The target is 50S ribosomal protein L30 from a Candidatus Woesearchaeota archaeon.

Target sequence: MSKIIIVQIRGVIGVPKKIKDSLKHLKLGRVNACRVIDDSPAIQGVLDKVKHLITWGVGDDDTLKLLKERGEGPVFALHPPLKGYGRKGVKVPFAKGGAYGDRKDKINDLIKRML

Starting antibody Fv, with heavy (HC) and light (LC) chains each numbered sequentially: VH: EVQLQQSGPELVQPGASVKISCKTSGYDFTIANMHWVKQSHGKSLEWIGGIDPLTDKASYKQSFKDKATLTVDKSSSTAYMELNSLTSEDSAVYYCATNNLRYWGQGTLVTVSA VL: DILLTQSPAILSVSPGERVSFSCRASQSVDDDLHWFQQRINGSPRLLIEYASQLQSGIPSRFSGSGSGTDFTLTINSVESEDIADYYCQQDDDDTPTFGSGTKLEIK

Predicted complex (target, then binder):
């Protein structure tokens, strides 16, 4: 069973209520908050709705272990990432050199910069 | 190291305005909202408002909507709060804080006197 | 609007004693409840995020517990440097609200 690590990369000031409610469904709402959840088609739908405010990917065993050392979850309060979220900023998708959206296994590198 | 350096103390007349600065370093200014908090002498902390430096959108506690104006200058990584029409009730220490209130400025004392 | 009620207003203890601070939310905040310390003439200092996640650099004598509406901050052996005001805080849509605070005094 794959674990998805989700990180909120932007705050919610000025964000429409519908989008804020979708983040609350993930138990997110604060920048740098991190959630671990089981992958499912339902979760992928929620991720797509809020993709511009988050980044995510498949967690490896080492990264999940490091997160458990910070607390029991499901939400982990992380530090801001060393060197930021992405070279081209938080308004650009990860796939294009920015920050938001699916970063696949590269989520593990991001988490380690936030511990 | 993350630092929030606020401008120095202000002694002002009733009816005047003051603009407090909060210069930041050690993190990406655009990734976290900047919040402003009031603390009157001997009292609790009271949120004034917050601003998203990326979008320039601000949100205010209702009681401060006509009192405070929040702005940012991304080029200098500096946030500002302007307080207008000052009265003695506005005398307080004002803090800036960011990254979910993890990092705080040192506070700016504003004293409103006759 | 979520109201945070802290009790008692003042705690007076001897060094080495265990002390607990109470915070009650007017409605459930799940575990989105945070604790701050403010020493005299100092800025607020984050101690605990998400009810129980101790911040880096905070002594292990501090701990937090609770979920929903009732939350507790505990110092298991008070030291003189712990003299301060303690606040609980929660966010709703990036809108922080704070409790009224509890002052810790050393006898």
């Amino acid at each position: 069973m794959s674990k998805i690590i989700i990180v909120q990369i932007r705050g919610v000031i000025g964000v429409p209520k519908k989008i804020k409610d979708s983040l609350k469904h993930l138990k997110l709402g604060r920048v740098n908050a991190c959630r671990v959840i089981d992958d499912s088609p339902a979760i992928q739908g929620v991720l797509d709705k809020v993709k511009h405010l988050i980044t995510w990917g498949v967690g490896d065993d080492d990264t999940l272990k490091l997160l458990k050392e910070r607390g029991e979850g499901p939400v982990f309060a992380l530090h801001p990432p060393l060197k930021g979220y992405g070279r081209k900023g938080v308004k650009v998708p990860f796939a294009k050199g920015g920050a938001y959206g699916d970063r696949k296994d590269k989520i593990n590198d991001l988490i380690k910069r936030m511990l | 190291e993350v630092q929030l350096q606020q401008s120095g103390p202000e002694l002002v007349q009733p009816g005047a305005s003051v603009k407090i600065s909060c210069k930041t370093s050690g993190y990406d200014f655009t990734i976290a909202n900047m919040h402003w908090v009031k603390q009157s002498h001997g009292k609790s902390l009271e949120w004034i408002g917050g601003i998203d430096p990326l979008t320039d959108k601000a949100s205010y506690k209702q009681s401060f909507k006509d009192k405070a104006t929040l702005t940012v200058d991304k080029s200098s990584s500096t946030a500002y709060m302007e307080l207008n029409s000052l009265t003695s009730e506005d005398s307080a220490v004002y803090y800036c804080a960011t990254n979910n209130l993890r990092y705080w400025g040192q506070g700016t004392l504003v004293t409103v006197s006759a | 609007d979520i109201l945070l009620t802290q009790s008692p207003a003042i705690l007076s203890v001897s060094p080495g004693e265990r002390v607990s601070f109470s915070c009650r939310a007017s409605q459930s905040v799940d575990d989105d409840l945070h604790w701050f310390q403010q020493r005299i003439n100092g800025s607020p200092r984050l101690l605990i995020e998400y009810a129980s996640q101790l911040q880096s650099g905070i002594p292990s004598r501090f701990s937090g517990s609770g979920s929903g509406t009732d939350f507790t901050l505990t110092i298991n052996s008070v030291e003189s440097e712990d003299i301060a005001d303690y606040y609980c805080q929660q966010d709703d849509d990036d809108t922080p609200t704070f409790g009224s605070g509890t002052k810790l005094e050393i006898k």

All structures and binding outcomes here are computed predictions, not measurements.

Trial 1 makes the swap HC L54D in the starting design, the first reference. HC Leu54 rests against the target's Arg10, Val90 and Lys91. Predicted binding is much weaker. The variant has no reliable docking position; in this setting, a charge may not compensate for the lost nonpolar contact.

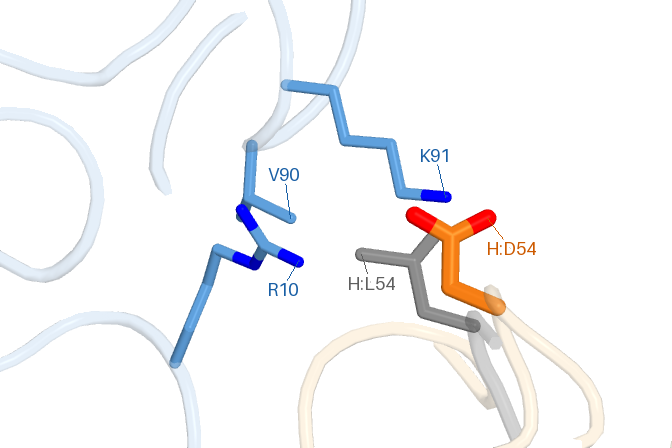
HC L54D near target Arg10, Val90 and Lys91, with the old side chain gray, the new one orange and target residues blue. Here and below, any dashes link polar atoms that lie close in one sampled model; the description keeps to bonds found in a majority of the models.

Trial 2 combines HC I51F, LC Y50E and LC D93L. HC Ile51 grazes the target's Ile13, LC Tyr50 covers Val75 and Ala77, and LC Asp93 touches Lys20 and salt-bridges Lys24. The set is predicted to be strongly deleterious. Its placement is uncertain, and putting charge on a nonpolar patch or removing the salt bridge could be responsible.

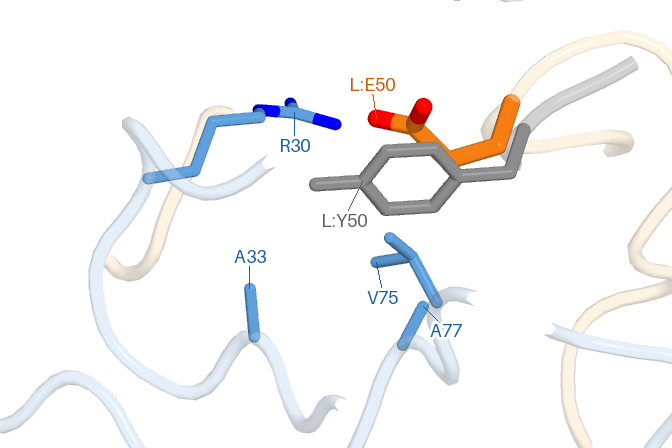
LC Y50E, overlaid on the reference pose, near target Arg30, Val75 and Ala77.

Trial 3 tests HC N33L, HC I51Y and LC D94Y. HC Asn33 contacts the target's Ile13, which HC Ile51 only brushes, while LC Asp94 touches Val12 and hydrogen-bonds to its backbone. This is a far poorer predicted binder. No dependable complex emerges, and the three swaps cannot be judged separately.

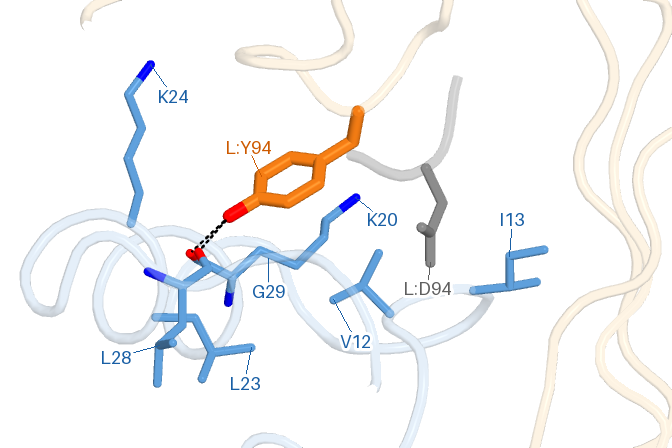
LC D94Y near target Val12, Ile13 and Lys20.

Trial 4 introduces LC D32Y, replacing an aspartate that hardly reaches the target's Arg30. The modelled interaction gets much stronger, and the variant becomes the reference. LC Tyr32 lies against target Lys24 and Leu28 and hydrogen-bonds to the Leu28 backbone, probably because its longer, aromatic side chain spans a gap. HC Asn33 also gains backbone hydrogen bonds to target Val12 and Ile13. Some contacts disappear, including the salt bridge from LC Asp93 to target Lys24.

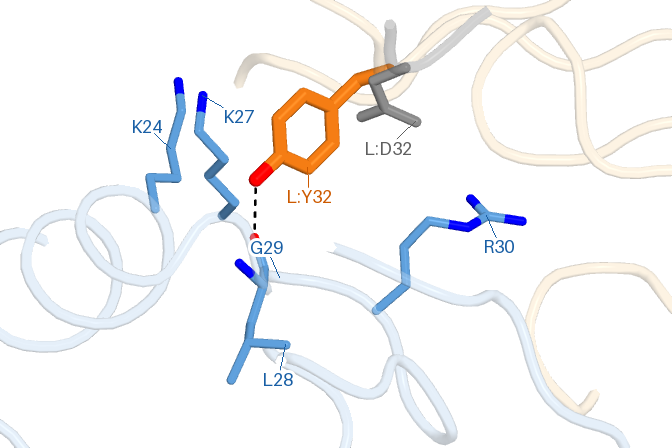
LC D32Y near target Lys24, Lys27 and Leu28.

Trial 5 brings together HC L54V, HC N100R and LC Q53L. HC Leu54 touches the target's Arg10 and Lys91, HC Asn100 hydrogen-bonds with Arg30 and the Val31 backbone, and LC Gln53 with the backbone of Val75 and Ala77. These swaps are expected to reduce affinity sharply. The binding mode is unresolved; lost amide hydrogen bonds or repulsion from target Arg30 may contribute.

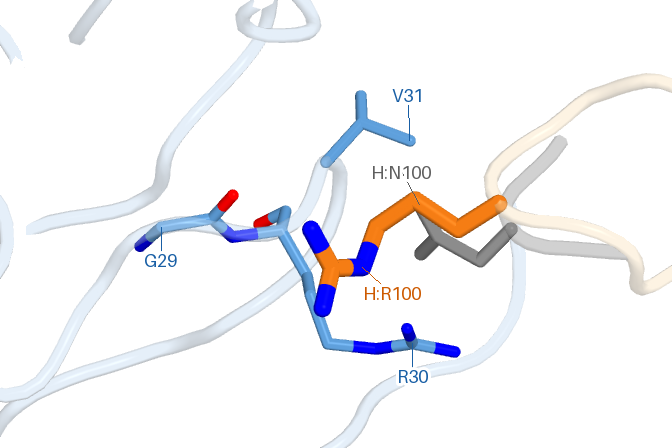
HC N100R, overlaid on the reference pose, near target Arg30 and Val31.

Trial 6 makes the single swap HC N33M. The asparagine contacts the target's Gly11 and Ile13 and hydrogen-bonds to the backbone of Val12 and Ile13. Predicted binding is far weaker. No trustworthy complex forms, plausibly because methionine is longer and cannot reproduce the amide's bonds.

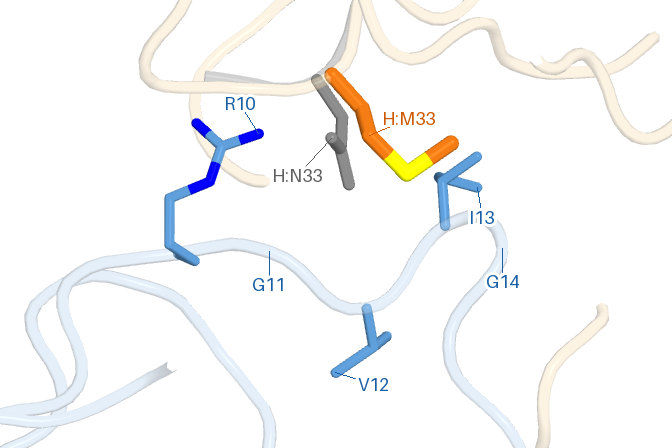
HC N33M, overlaid on the reference pose, near target Gly11, Val12 and Ile13.

Trial 7 groups HC N100L, HC Y103F and LC D94E. HC Asn100 bonds with the target's Arg30 and Val31, HC Tyr103 skims His79 and Pro80, and LC Asp94 now salt-bridges Lys20. The combination is predicted to be highly deleterious. It docks ambiguously, and losing the HC Asn100 amide is only one possible cause.

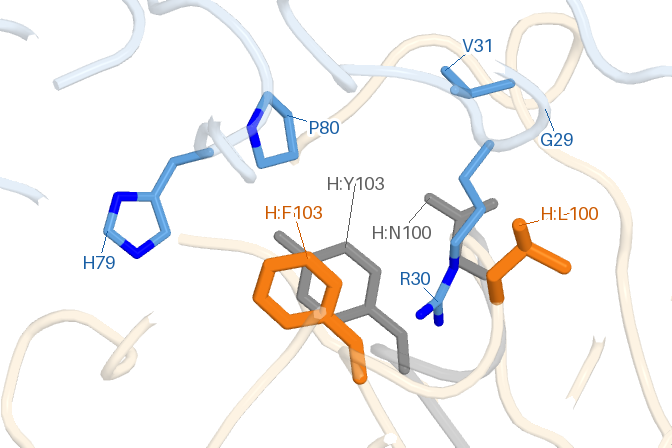
HC N100L and HC Y103F near target Arg30, Val31, His79 and Pro80.

Trial 8 applies LC D91E to an aspartate that sits against the target's Arg30 in a salt bridge. The modelled interaction gets much weaker. The variant's position is uncertain, but since charge is preserved, the extra methylene may be the difficulty.

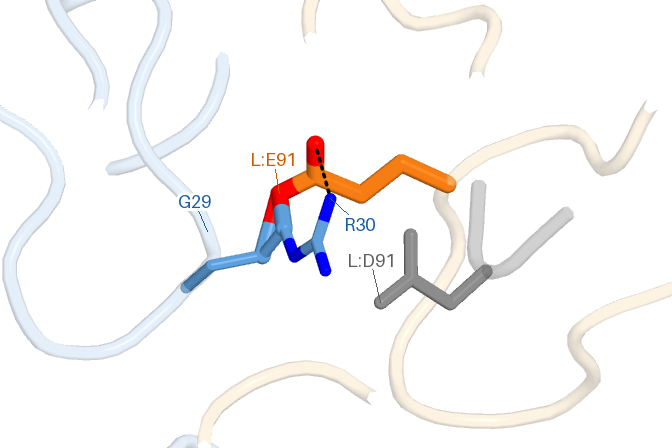
LC D91E near target Gly29 and Arg30.

Trial 9 tries HC I31Q, where isoleucine touches the target's Tyr85 and Val90. The swap is predicted to be beneficial and is carried into the reference. HC Gln31 keeps only the contact with target Tyr85. A polar side chain may suit a partly exposed spot, though the contacts do not explain the gain.

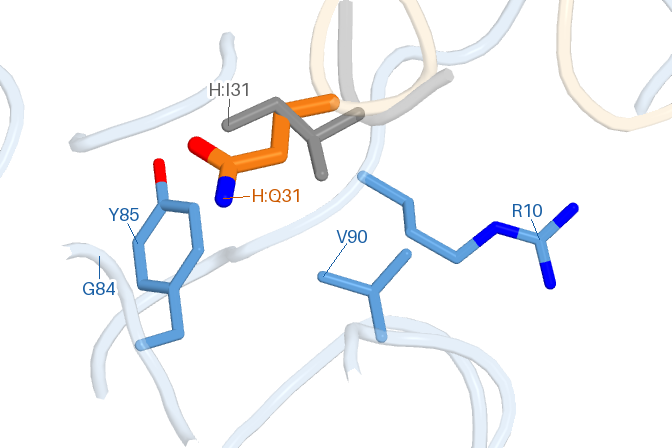
HC I31Q near target Tyr85 and Val90.

Trial 10 returns to HC L54D on the updated reference, whose leucine meets the target's Arg10 and Lys91. The result is a much poorer predicted binder. Again no reliable complex appears, suggesting that nearby positive charges do not by themselves make aspartate favorable.

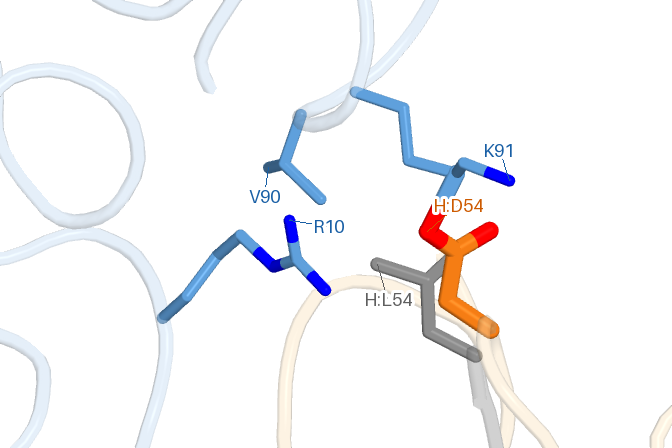
HC L54D near target Arg10, Val90 and Lys91.

Trial 11 joins HC A32Q, HC L54D and HC K57A. HC Ala32 has no consistent target contact, HC Leu54 touches the target's Arg10 and Lys91, and HC Lys57 touches Gly14. Together they are expected to enhance affinity, and all three enter the reference. HC Asp54 salt-bridges target Lys91, HC Ala57 grazes Ile13 and Gly14, and HC Gln32 still makes no lasting contact. Since HC L54D is unfavorable alone, its effect appears to depend on its companions. Removing HC Lys57 might ease repulsion from this basic surface or free the aspartate to pair with the target, but neither companion is tested separately.

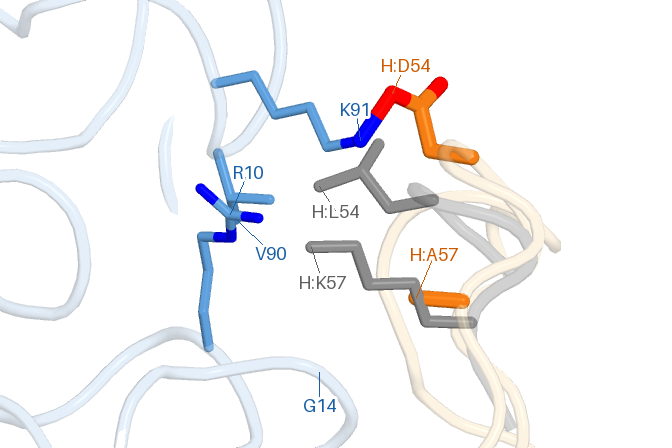
HC L54D and HC K57A near target Arg10, Gly14 and Lys91.

Trial 12 combines HC N33R, LC Y50L and LC D91L. HC Asn33 bonds to the target's Ile13 backbone, LC Tyr50 spans Arg30, Ala33, Val75 and Ala77, and LC Asp91 salt-bridges Arg30. Predicted binding is far weaker. The model finds no settled arrangement, perhaps because three well-connected residues change at once.

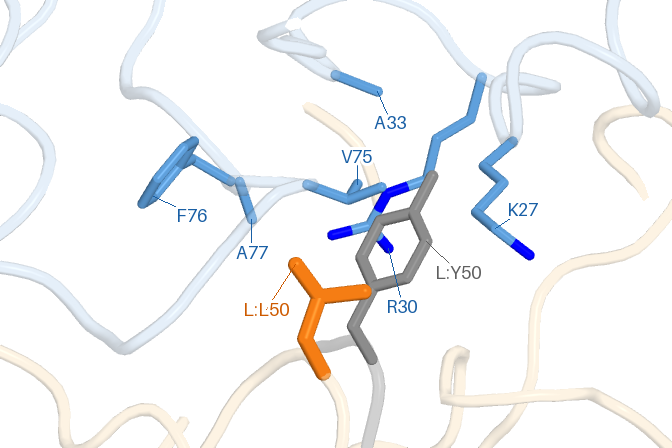
LC Y50L near target Arg30, Ala33, Val75 and Ala77.

Trial 13 makes HC G50I at a glycine in marginal contact with the target's Ile13. It is expected to reduce affinity greatly. Docking is unreliable; a branched side chain may crowd the interface or distort the antibody.

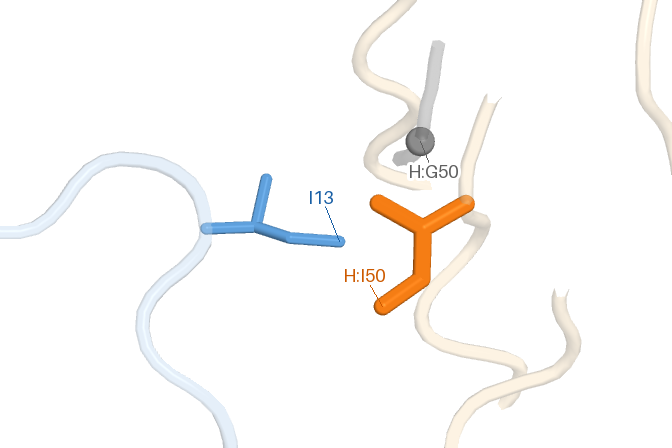
HC G50I near target Ile13.

Trial 14 tests HC Y103F alone, where tyrosine lightly touches the target's His79 and Pro80. The modelled interaction gets far weaker. HC Phe103 rests on target Pro80 and HC Asn99 and Asn100 gain hydrogen bonds, but HC Asn33 loses its Gly11 contact and Ile13 backbone bond. Removing the hydroxyl may shift the heavy chain, although local contacts do not account for so large an effect.

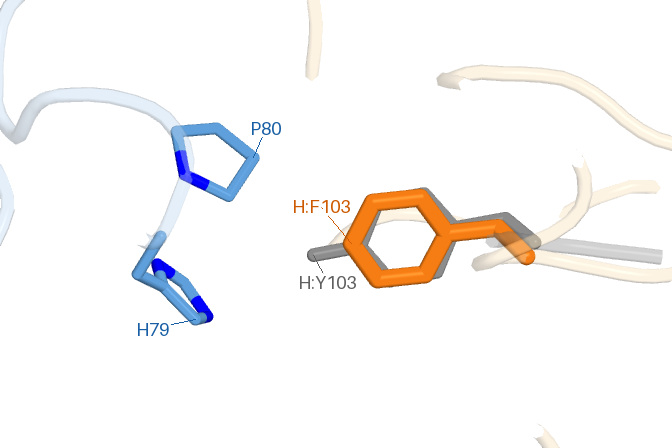
HC Y103F near target His79 and Pro80.

Trial 15 introduces HC N33K. The asparagine touches the target's Gly11 and Ile13, bonding to the latter's backbone. The swap is predicted to be strongly deleterious. As with leucine, methionine and arginine here, no credible complex results, consistent with a need for a short amide.

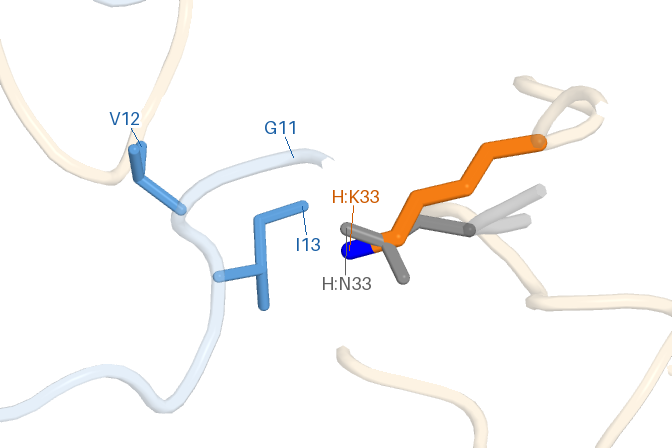
HC N33K near target Gly11, Val12 and Ile13.

Trial 16 applies HC G50K, HC R102Y and LC D91H. HC Gly50 just reaches the target's Ile13, HC Arg102 lies on Pro80, and LC Asp91 pairs with Arg30. The variant is a far poorer predicted binder. Its orientation is undetermined; crowding at HC 50 and the lost salt bridge are both plausible causes.

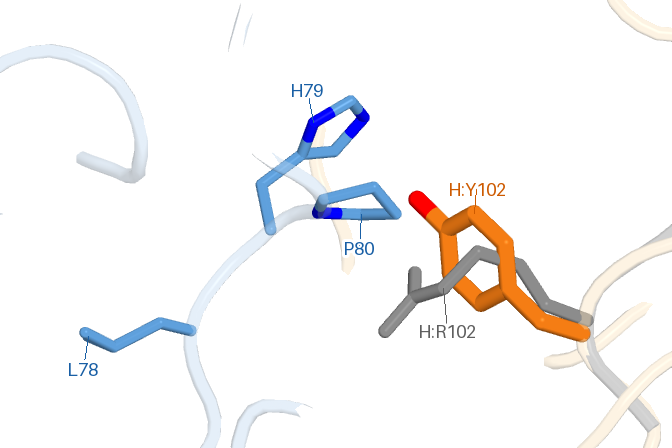
HC R102Y, overlaid on the reference pose, near target Leu78, His79 and Pro80.

Trial 17 revisits LC D91E on the current reference, where the aspartate still salt-bridges the target's Arg30. Predicted binding is weaker. This time LC Glu91 keeps the bridge, but HC Gln31 loses target Val90, and HC Asn33 loses Gly11 and the Ile13 backbone bond. The longer acid may hold the charge pair at the cost of fit elsewhere.

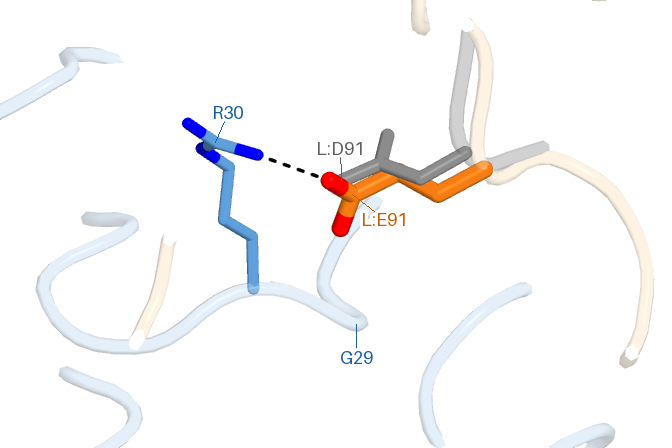
LC D91E near target Gly29 and Arg30.

The best design is the reference from trial 11, carrying LC D32Y and HC I31Q, A32Q, L54D and K57A. Its modelled interface is confident, and its predicted binding is much stronger than that of the starting design.

Final sequence: VH: EVQLQQSGPELVQPGASVKISCKTSGYDFTQQNMHWVKQSHGKSLEWIGGIDPDTDAASYKQSFKDKATLTVDKSSSTAYMELNSLTSEDSAVYYCATNNLRYWGQGTLVTVSA VL: DILLTQSPAILSVSPGERVSFSCRASQSVDDYLHWFQQRINGSPRLLIEYASQLQSGIPSRFSGSGSGTDFTLTINSVESEDIADYYCQQDDDDTPTFGSGTKLEIK

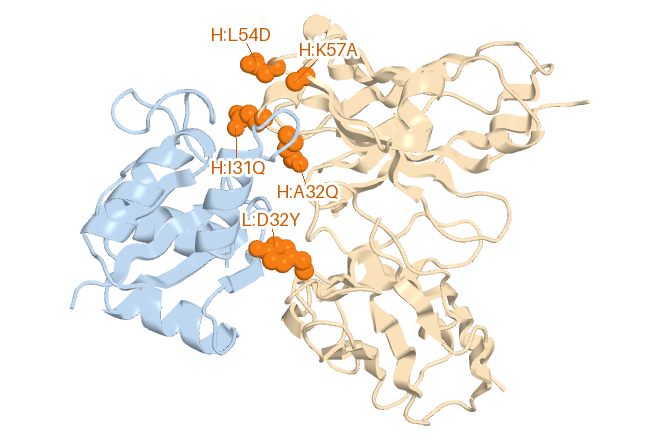
The final complex, with the target pale blue, the binder pale orange and side chains that differ from the start as orange spheres.

The predictions favor a binder that surrounds the target's Arg30 with LC Glu49, His34 and Asp91, the last preferably a short acid. LC Asp92 and Asp94 pair with target Lys24 and Lys20. The clearest single gain is tyrosine at LC 32, covering target Lys24 and Leu28 while bonding to the backbone. LC Tyr50 covers the target's Val75 and Ala77 patch, and amides at HC 33, HC 100 and LC 53 bond to exposed target backbone, though only HC 33 among these four is tested alone.

Glutamine is favored over isoleucine at HC 31, while aspartate at HC 54, facing target Lys91, is favored only alongside HC Gln32 and Ala57. The predictions argue against longer or nonpolar replacements for HC Asn33, bulk at HC Gly50, removing the HC Tyr103 hydroxyl, and lengthening or neutralizing LC Asp91.